Side-chain edits in a minibinder for a DUF885 protein

The target is a DUF885 domain-containing protein from unclassified Syntrophobacteraceae, possibly just one domain of it.

Target sequence: MGELIDLRQGRRQVAARRGFSTWNQRFGQAFNERTSPGDLPDTVLLQLIQRDQAGGAIERLVLGILGSDRQSLSHEVDPAARMAVLDITLFVLDQLRFEAMRRLGWVVEPPLTATPLLGMVEDFQSRYAAVRHRTPALAADHPGYRDYLQTFEADRGAFIRRLTPQAMEAFEQRVHQEIPPTG

Starting minibinder sequence: SKLEEMIKLLEQYEERMENLAKSIEFLEKSGGPKDVIDTLKDFYKKYKELFIEQYKNIIKYIKSQ

Folding the sequences together gives this model.
Amino acid sequence: MGELIDLRQGRRQVAARRGFSTWNQRFGQAFNERTSPGDLPDTVLLQLIQRDQAGGAIERLVLGILGSDRQSLSHEVDPAARMAVLDITLFVLDQLRFEAMRRLGWVVEPPLTATPLLGMVEDFQSRYAAVRHRTPALAADHPGYRDYLQTFEADRGAFIRRLTPQAMEAFEQRVHQEIPPTG
Amino acid sequence: SKLEEMIKLLEQYEERMENLAKSIEFLEKSGGPKDVIDTLKDFYKKYKELFIEQYKNIIKYIKSQ
Repeated sequence: MGELIDLRQGRRQVAARRGFSTWNQRFGQAFNERTSPGDLPDTVLLQLIQRDQAGGAIERLVLGILGSDRQSLSHEVDPAARMAVLDITLFVLDQLRFEAMRRLGWVVEPPLTATPLLGMVEDFQSRYAAVRHRTPALAADHPGYRDYLQTFEADRGAFIRRLTPQAMEAFEQRVHQEIPPTG
Repeated sequence: SKLEEMIKLLEQYEERMENLAKSIEFLEKSGGPKDVIDTLKDFYKKYKELFIEQYKNIIKYIKSQ
């Protein structure tokens, strides 16, 4: 029991070190197998949800955790594996965007705020693939809450996703106001 | 069958592209931030590349039968 658990934990630590290597270098911080969306500093979170500043950092995390030494997908990888990497990358990006929305107070209880990013990647097919489009609920004190309640349950996810662009803009403004511009 | 599995994967790529295209169209019409829209377009392009490759694989498979 103890030796089997130690080997699995060791493999997870190796996977995390491999996956987070780009993040550790780019952001100047140590991330590990327990790192969740909720653990990310505002500045790191902002860069991860922006297109050009992270430079594919989420994809590199996914590839590293899955055991690839490649920085991006290639034609030599089988099509289903390439799709899985893209699906997981988009899923993680969504969860990070929902975390930014939570910090703004716009949504409540993103279900994966405390879930390790390693676990999102490793358990994607078994736990998250079928529900990958699920969104958090709108916070009751958000100005759009009455309209949200009047939206059919099946359409509430779309309601949240329509707010995402405004939320990303608001989060960027919040981070820039709280942290002096770098030189 | 192998062909049915290949077509199923093609349809999965198509589904992802359709969902992204709808999101992109909505955000462009509503004036969403360029960075968010461009990120979705990058994913759309990557799924499209997979779709095109799988389409070619299906044609190659059919010709080999």

Every statement about binding here rests on a computed assessment of a predicted structure, so neither structures nor outcomes are measured.

The starting design is the first baseline, and the first variant changes Q to I at position 54, in the binder's second helix. The predicted effect is negative. Q54 only grazes the target's P79, and with isoleucine the model cannot place the binder with confidence. So light a contact does not explain the loss, and the edit is dropped.

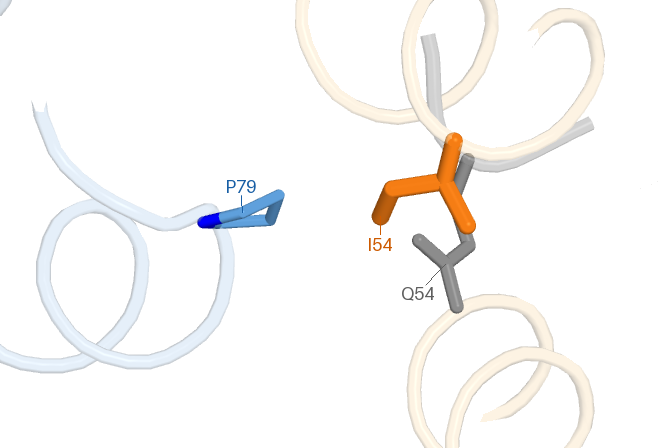
Q to I at position 54 near the target's P79, with the old side chain in gray, the new one in orange and target residues in blue. Only one of the repeated predictions is pictured each time, with dashes for its possible hydrogen bonds; a bond that most other predictions lack is treated as absent in the text.

Changing F to L at position 43, also in the second helix, is predicted to be very damaging. F43 rests against the target's T89 and L90, whereas the leucine variant has no reliable docked arrangement. Leucine keeps the hydrophobic character but is smaller and branched, which suggests that this spot needs the reach or flat face of the ring. F43 stays.

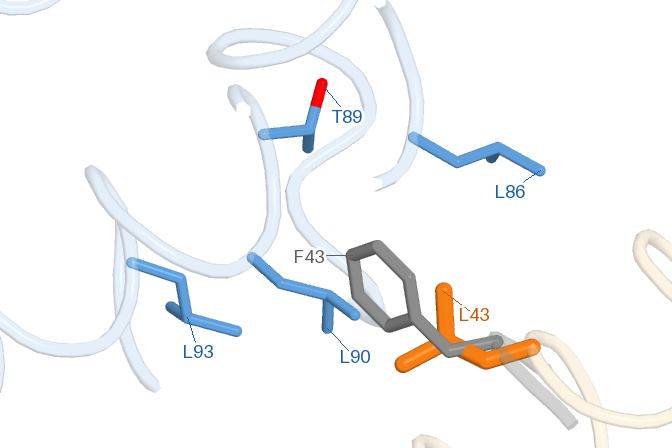
F to L at position 43, with the target's L86, T89, L90 and L93.

Next comes Y to I at position 13, in the first helix, and the predicted effect is strongly positive. Y13 lies against the target's M83 and makes a hydrogen bond to the backbone of P79. I13 gives up that bond but keeps the M83 contact, and the binder's L50 now reaches P79. A compact nonpolar side chain may let the binder settle more snugly on this patch, which would be worth more than the hydrogen bond. This variant becomes the baseline.

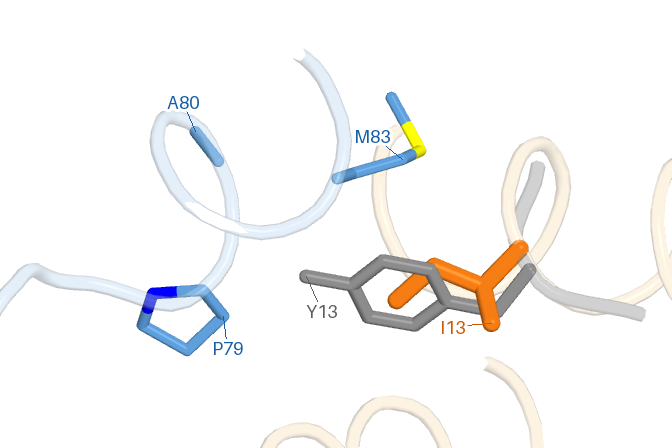
Y to I at position 13, with the target's P79, A80 and M83.

One turn back along that helix, L to K at position 9 is expected to hurt badly. L9 covers the target's P79, A80 and M83, while K9 only brushes A80 and M83, and the binder shifts on the target. A flexible, charged side chain is probably a poor cover for this nonpolar surface. The baseline keeps leucine.

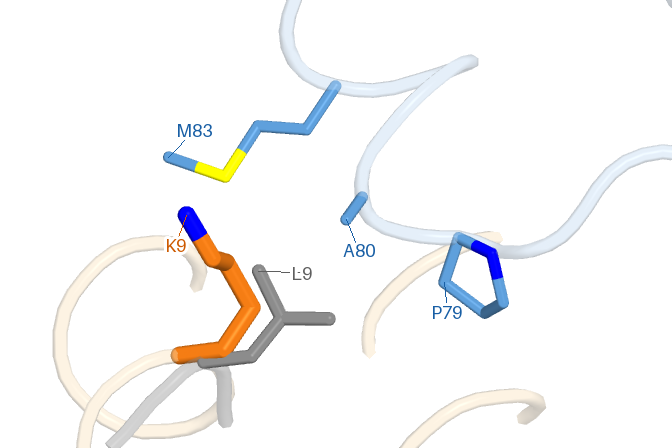
L to K at position 9, with the target's P79, A80 and M83.

The edit E to M at position 15, in the first helix, is predicted to be tolerated, with little change either way. E15 forms a salt bridge with the target's R132, and M15 finds no lasting partner. The bridge apparently adds little, as is common for ion pairs exposed to water. With nothing gained, the edit is not kept.

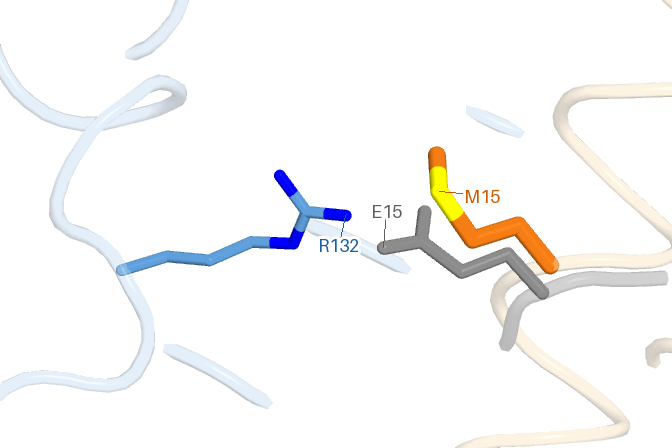
E to M at position 15, with the target's R132.

For N to E at position 57, late in the second helix, the predicted effect is neutral. N57 makes only glancing contact with the target's P79, and E57 makes no consistent contact at all. The position seems too peripheral for the added charge to matter, and the baseline stands.

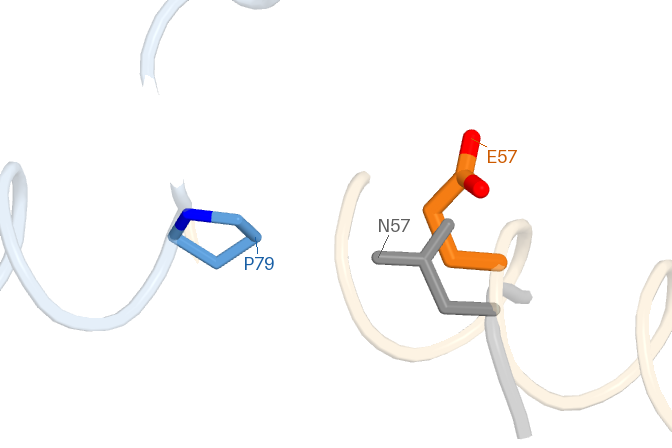
N to E at position 57, with the target's P79.

Putting a charge in place of a ring, F to R at position 43 is predicted to be severely damaging. Arginine still touches the target's L90 and gains a salt bridge with D94, but it loses T89 and sits near the positively charged R97 and R161. Elsewhere, the binder's K46 loses its bridge to the target's E59, and L50 leaves P79. The new ion pair does not appear to repay the lost ring packing and the likely repulsion, so F43 remains.

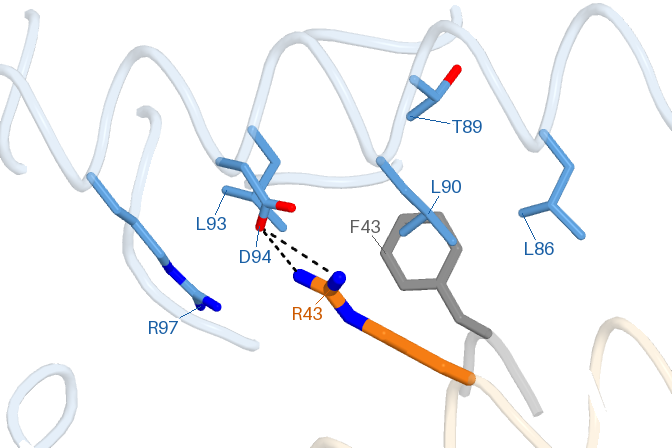
F to R at position 43, with the target's L86, T89, L90, L93, D94 and R97.

With F to K at position 43, the predicted effect is also strongly negative. The phenylalanine's contacts with the target's T89 and L90 give way to a complex too uncertain to interpret. Lysine, like leucine and arginine, presumably cannot reproduce the fit of the ring, and it brings a charge to a largely nonpolar site. It is discarded.

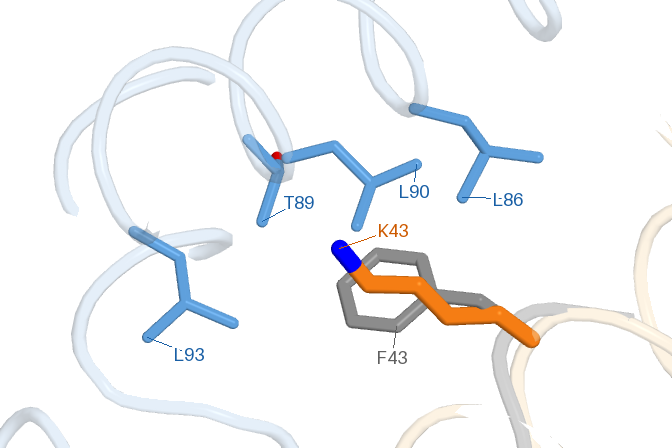
F to K at position 43, laid onto the earlier design's pose, with the target's L86, T89, L90 and L93.

In the first helix, E to F at position 14 is predicted to be advantageous. Neither the glutamate nor the phenylalanine stays in contact with the target, so the interface offers no explanation. An effect on the binder's own packing or charge is possible, but that is conjecture. The baseline now carries both I13 and F14.

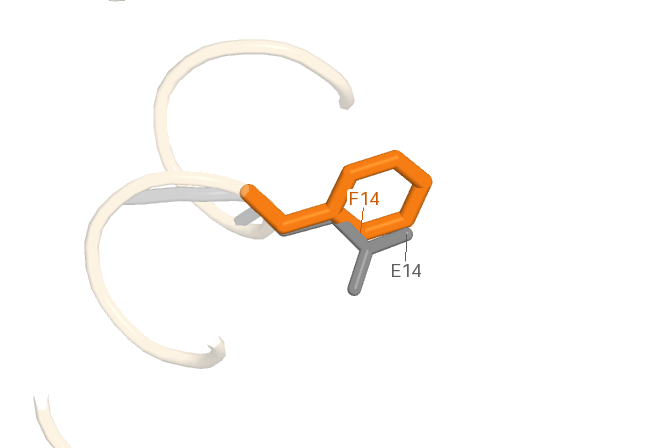
E to F at position 14, with no target residue close enough to be drawn.

Replacing L with M at position 50, in the second helix, is expected to hurt. L50 nestles against the target's P79, R82 and M83. M50 holds on to R82 and M83 but trades P79 for L86. Branched leucine may fill the space beside the proline better than the slender, flexible methionine does, which would agree with L50 reaching P79 when I13 is introduced. Leucine is retained.

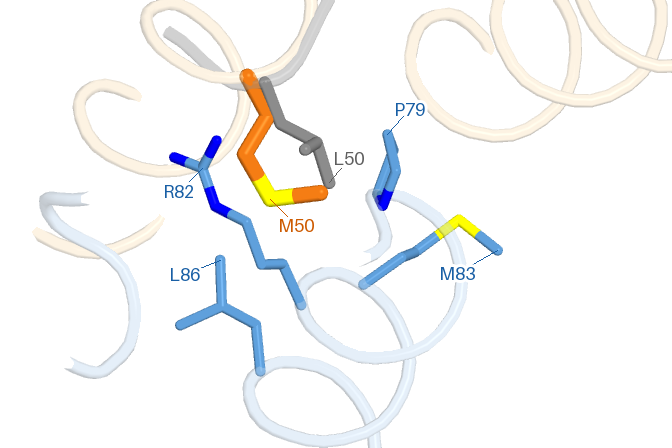
L to M at position 50, with the target's P79, R82, M83 and L86.

The edit P to S at position 33, in the loop joining the binder's helices, is predicted to be tolerated. Serine lies against the target's P165 as proline does, and the binder's V36 picks up a contact with T164. The rigid proline ring seems dispensable here, but the variant is no better and is not adopted.

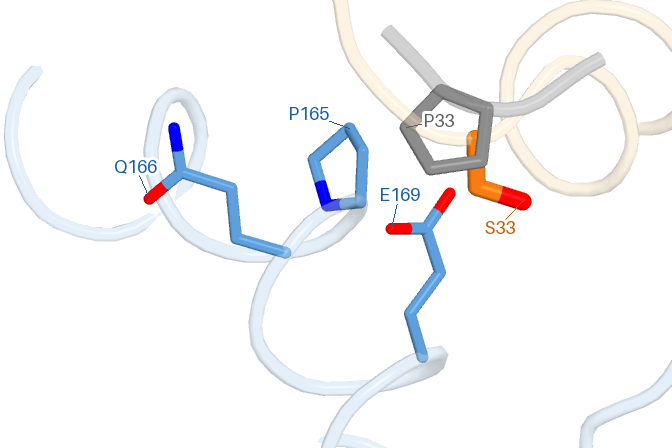
P to S at position 33, with the target's P165, Q166 and E169.

For P to N at position 33, the predicted effect is likewise negligible. N33 preserves the contact with the target's P165. The binder's L27 now meets R162, V36 meets T164 and T39 makes a hydrogen bond to R97, while D35 loses its hydrogen bond to the backbone of R51. Added contacts need not mean a better prediction, and the baseline keeps P33.

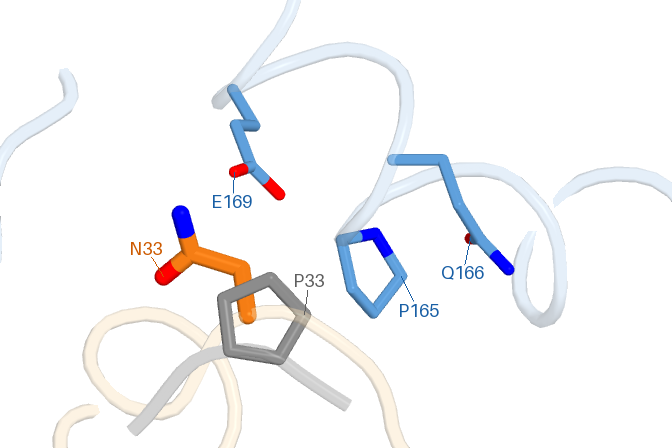
P to N at position 33, with the target's P165, Q166 and E169.

Back in the second helix, F to M at position 43 is predicted to be damaging, though less so than the earlier edits there. Methionine touches the target's L86 and L90, where phenylalanine touches T89 and L90. The binder's Y47 gains a hydrogen bond to the backbone of L86, but D35 comes away from R51. A long, flexible nonpolar chain can perhaps imitate the ring better than the shorter leucine or a charged residue can, yet only in part. F43 is kept.

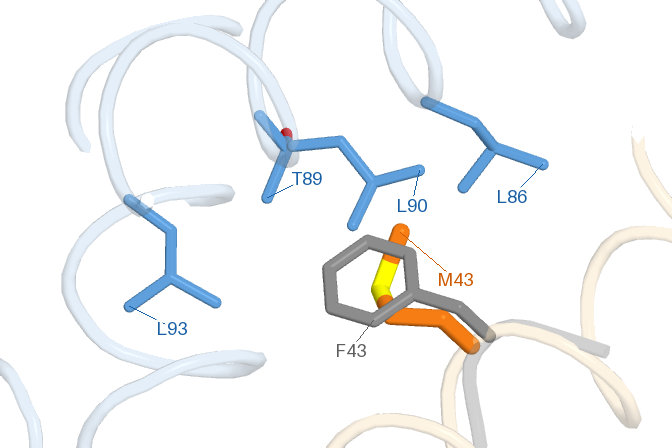
F to M at position 43, with the target's L86, T89, L90 and L93.

The variant with N to I at position 19, in the first helix, has a negative predicted effect. N19 just skims the target's H133, whereas I19 has no persistent contact, and farther off the binder's V36 loses touch with the target's M168. Isoleucine thus adds nonpolar surface without finding a partner, although these small changes do not fully account for the result. The edit is set aside.

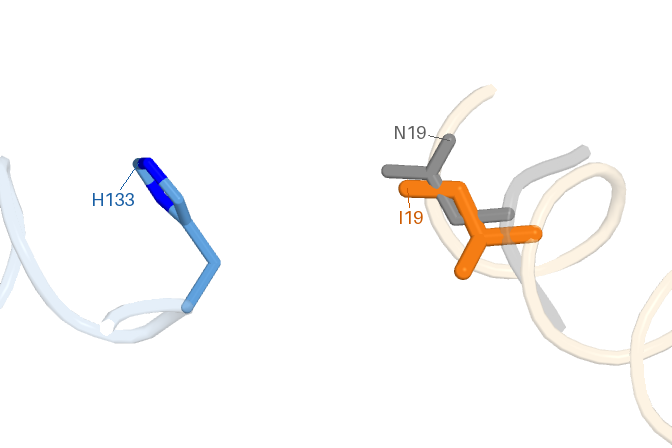
N to I at position 19, with the target's H133.

Changing L to F at position 9 is expected to hurt. The ring meets the same target residues as leucine, P79, A80 and M83, but the neighboring I13 of the binder loses its contact with M83. The bulkier residue may hold this part of the helix away from the target, so size seems to matter as well as hydrophobicity. L9 stays.

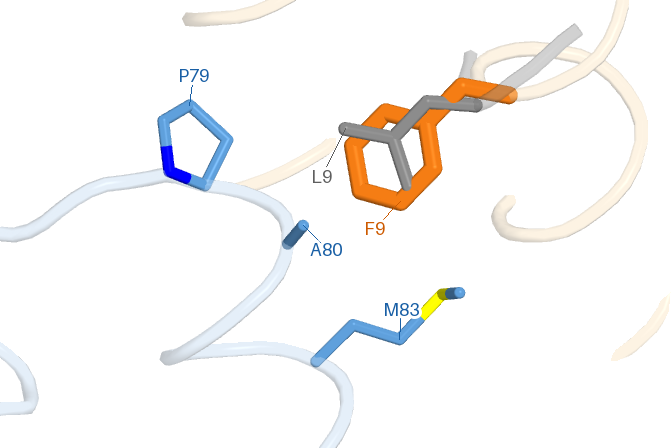
L to F at position 9, with the target's P79, A80 and M83.

The edit F to R at position 43, now made on the baseline containing F14, is predicted to be highly damaging. Arginine again loses the target's T89, keeps L90 and pairs with D94, close to the like charges of R97 and R161. This time the binder shifts: its F26 leaves the target's R162, L27 leaves P165, and D35 loses its hydrogen bond to the backbone of R51. The same result on both backgrounds points to a mismatch at the site itself, and the baseline is unchanged.

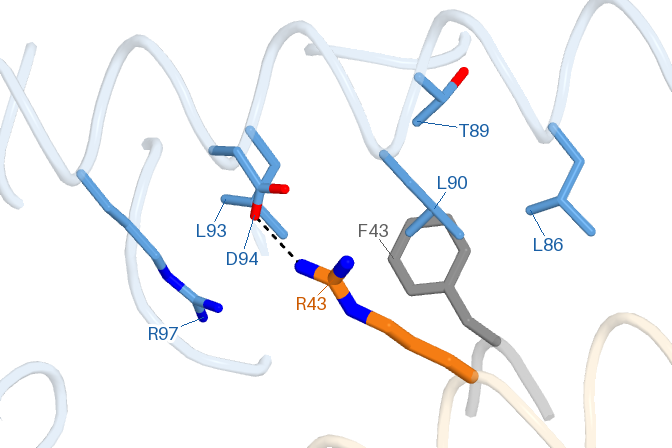
F to R at position 43 in the design containing F14, with the target's L86, T89, L90, L93, D94 and R97.

For L to Y at position 9, the predicted effect is negative. Y9 contacts the target's A80 and M83 but misses P79, which leucine covers. Taken with phenylalanine and lysine, this suggests a patch suited to a medium-sized aliphatic side chain, where a ring costs something and a positive charge costs more. The edit is not carried forward.

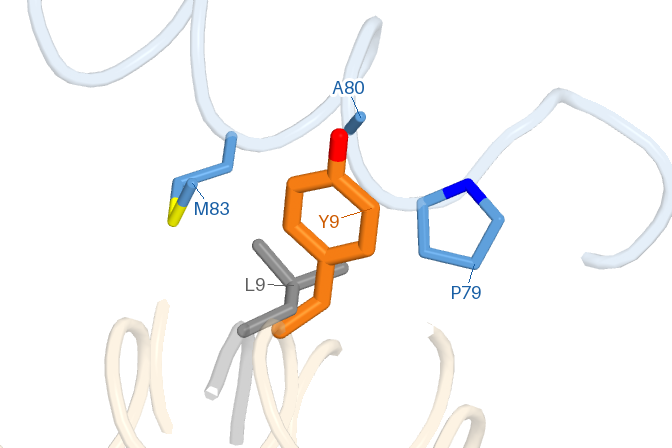
L to Y at position 9, with the target's P79, A80 and M83.

The best design overall combines Y to I at position 13 with E to F at position 14. It is predicted to be far better than the start, and its interface is modelled with confidence.

Final sequence: SKLEEMIKLLEQIFERMENLAKSIEFLEKSGGPKDVIDTLKDFYKKYKELFIEQYKNIIKYIKSQ

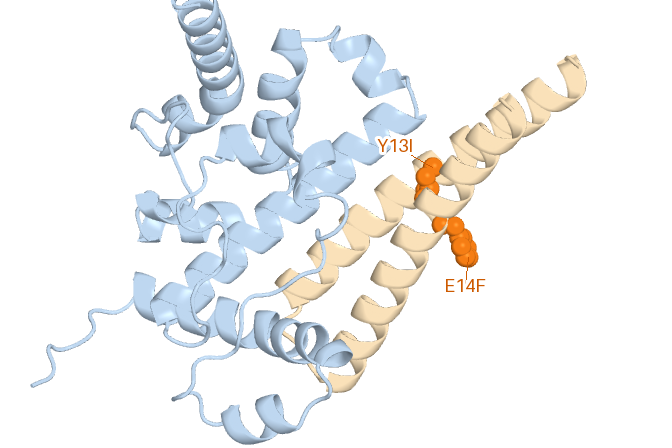
The whole final complex, with the target in pale blue, the binder in pale orange and the side chains changed from the start, I13 and F14, as orange spheres.

The predictions favor a binder that closely fits the nonpolar surface running from the target's P79 to L90. Around P79, A80 and M83, they prefer aliphatic side chains of moderate size: leucine at binder positions 9 and 50, and isoleucine at 13. Against the target's T89 and L90, they prefer phenylalanine at 43 to every replacement tried. They also favor phenylalanine at 14, for reasons the contacts do not reveal.

Polar contacts accompany this core in the model. The binder's D35, D38 and D42 gather at the target's R51, R16 and Y47 engage D87, K46 pairs with E59, and E53 pairs with R82. None of these binder positions is edited, so their individual worth is unknown. Positions 15, 33 and 57 accept the substitutions tried with little predicted change.

The predictions argue against positive charge at 9 or 43, aromatic bulk at 9 or 13, leucine or methionine at 43, methionine at 50, and isoleucine at the lightly contacting positions 19 and 54. On this target, they reward a well-fitted nonpolar side chain more than an extra hydrogen bond or salt bridge.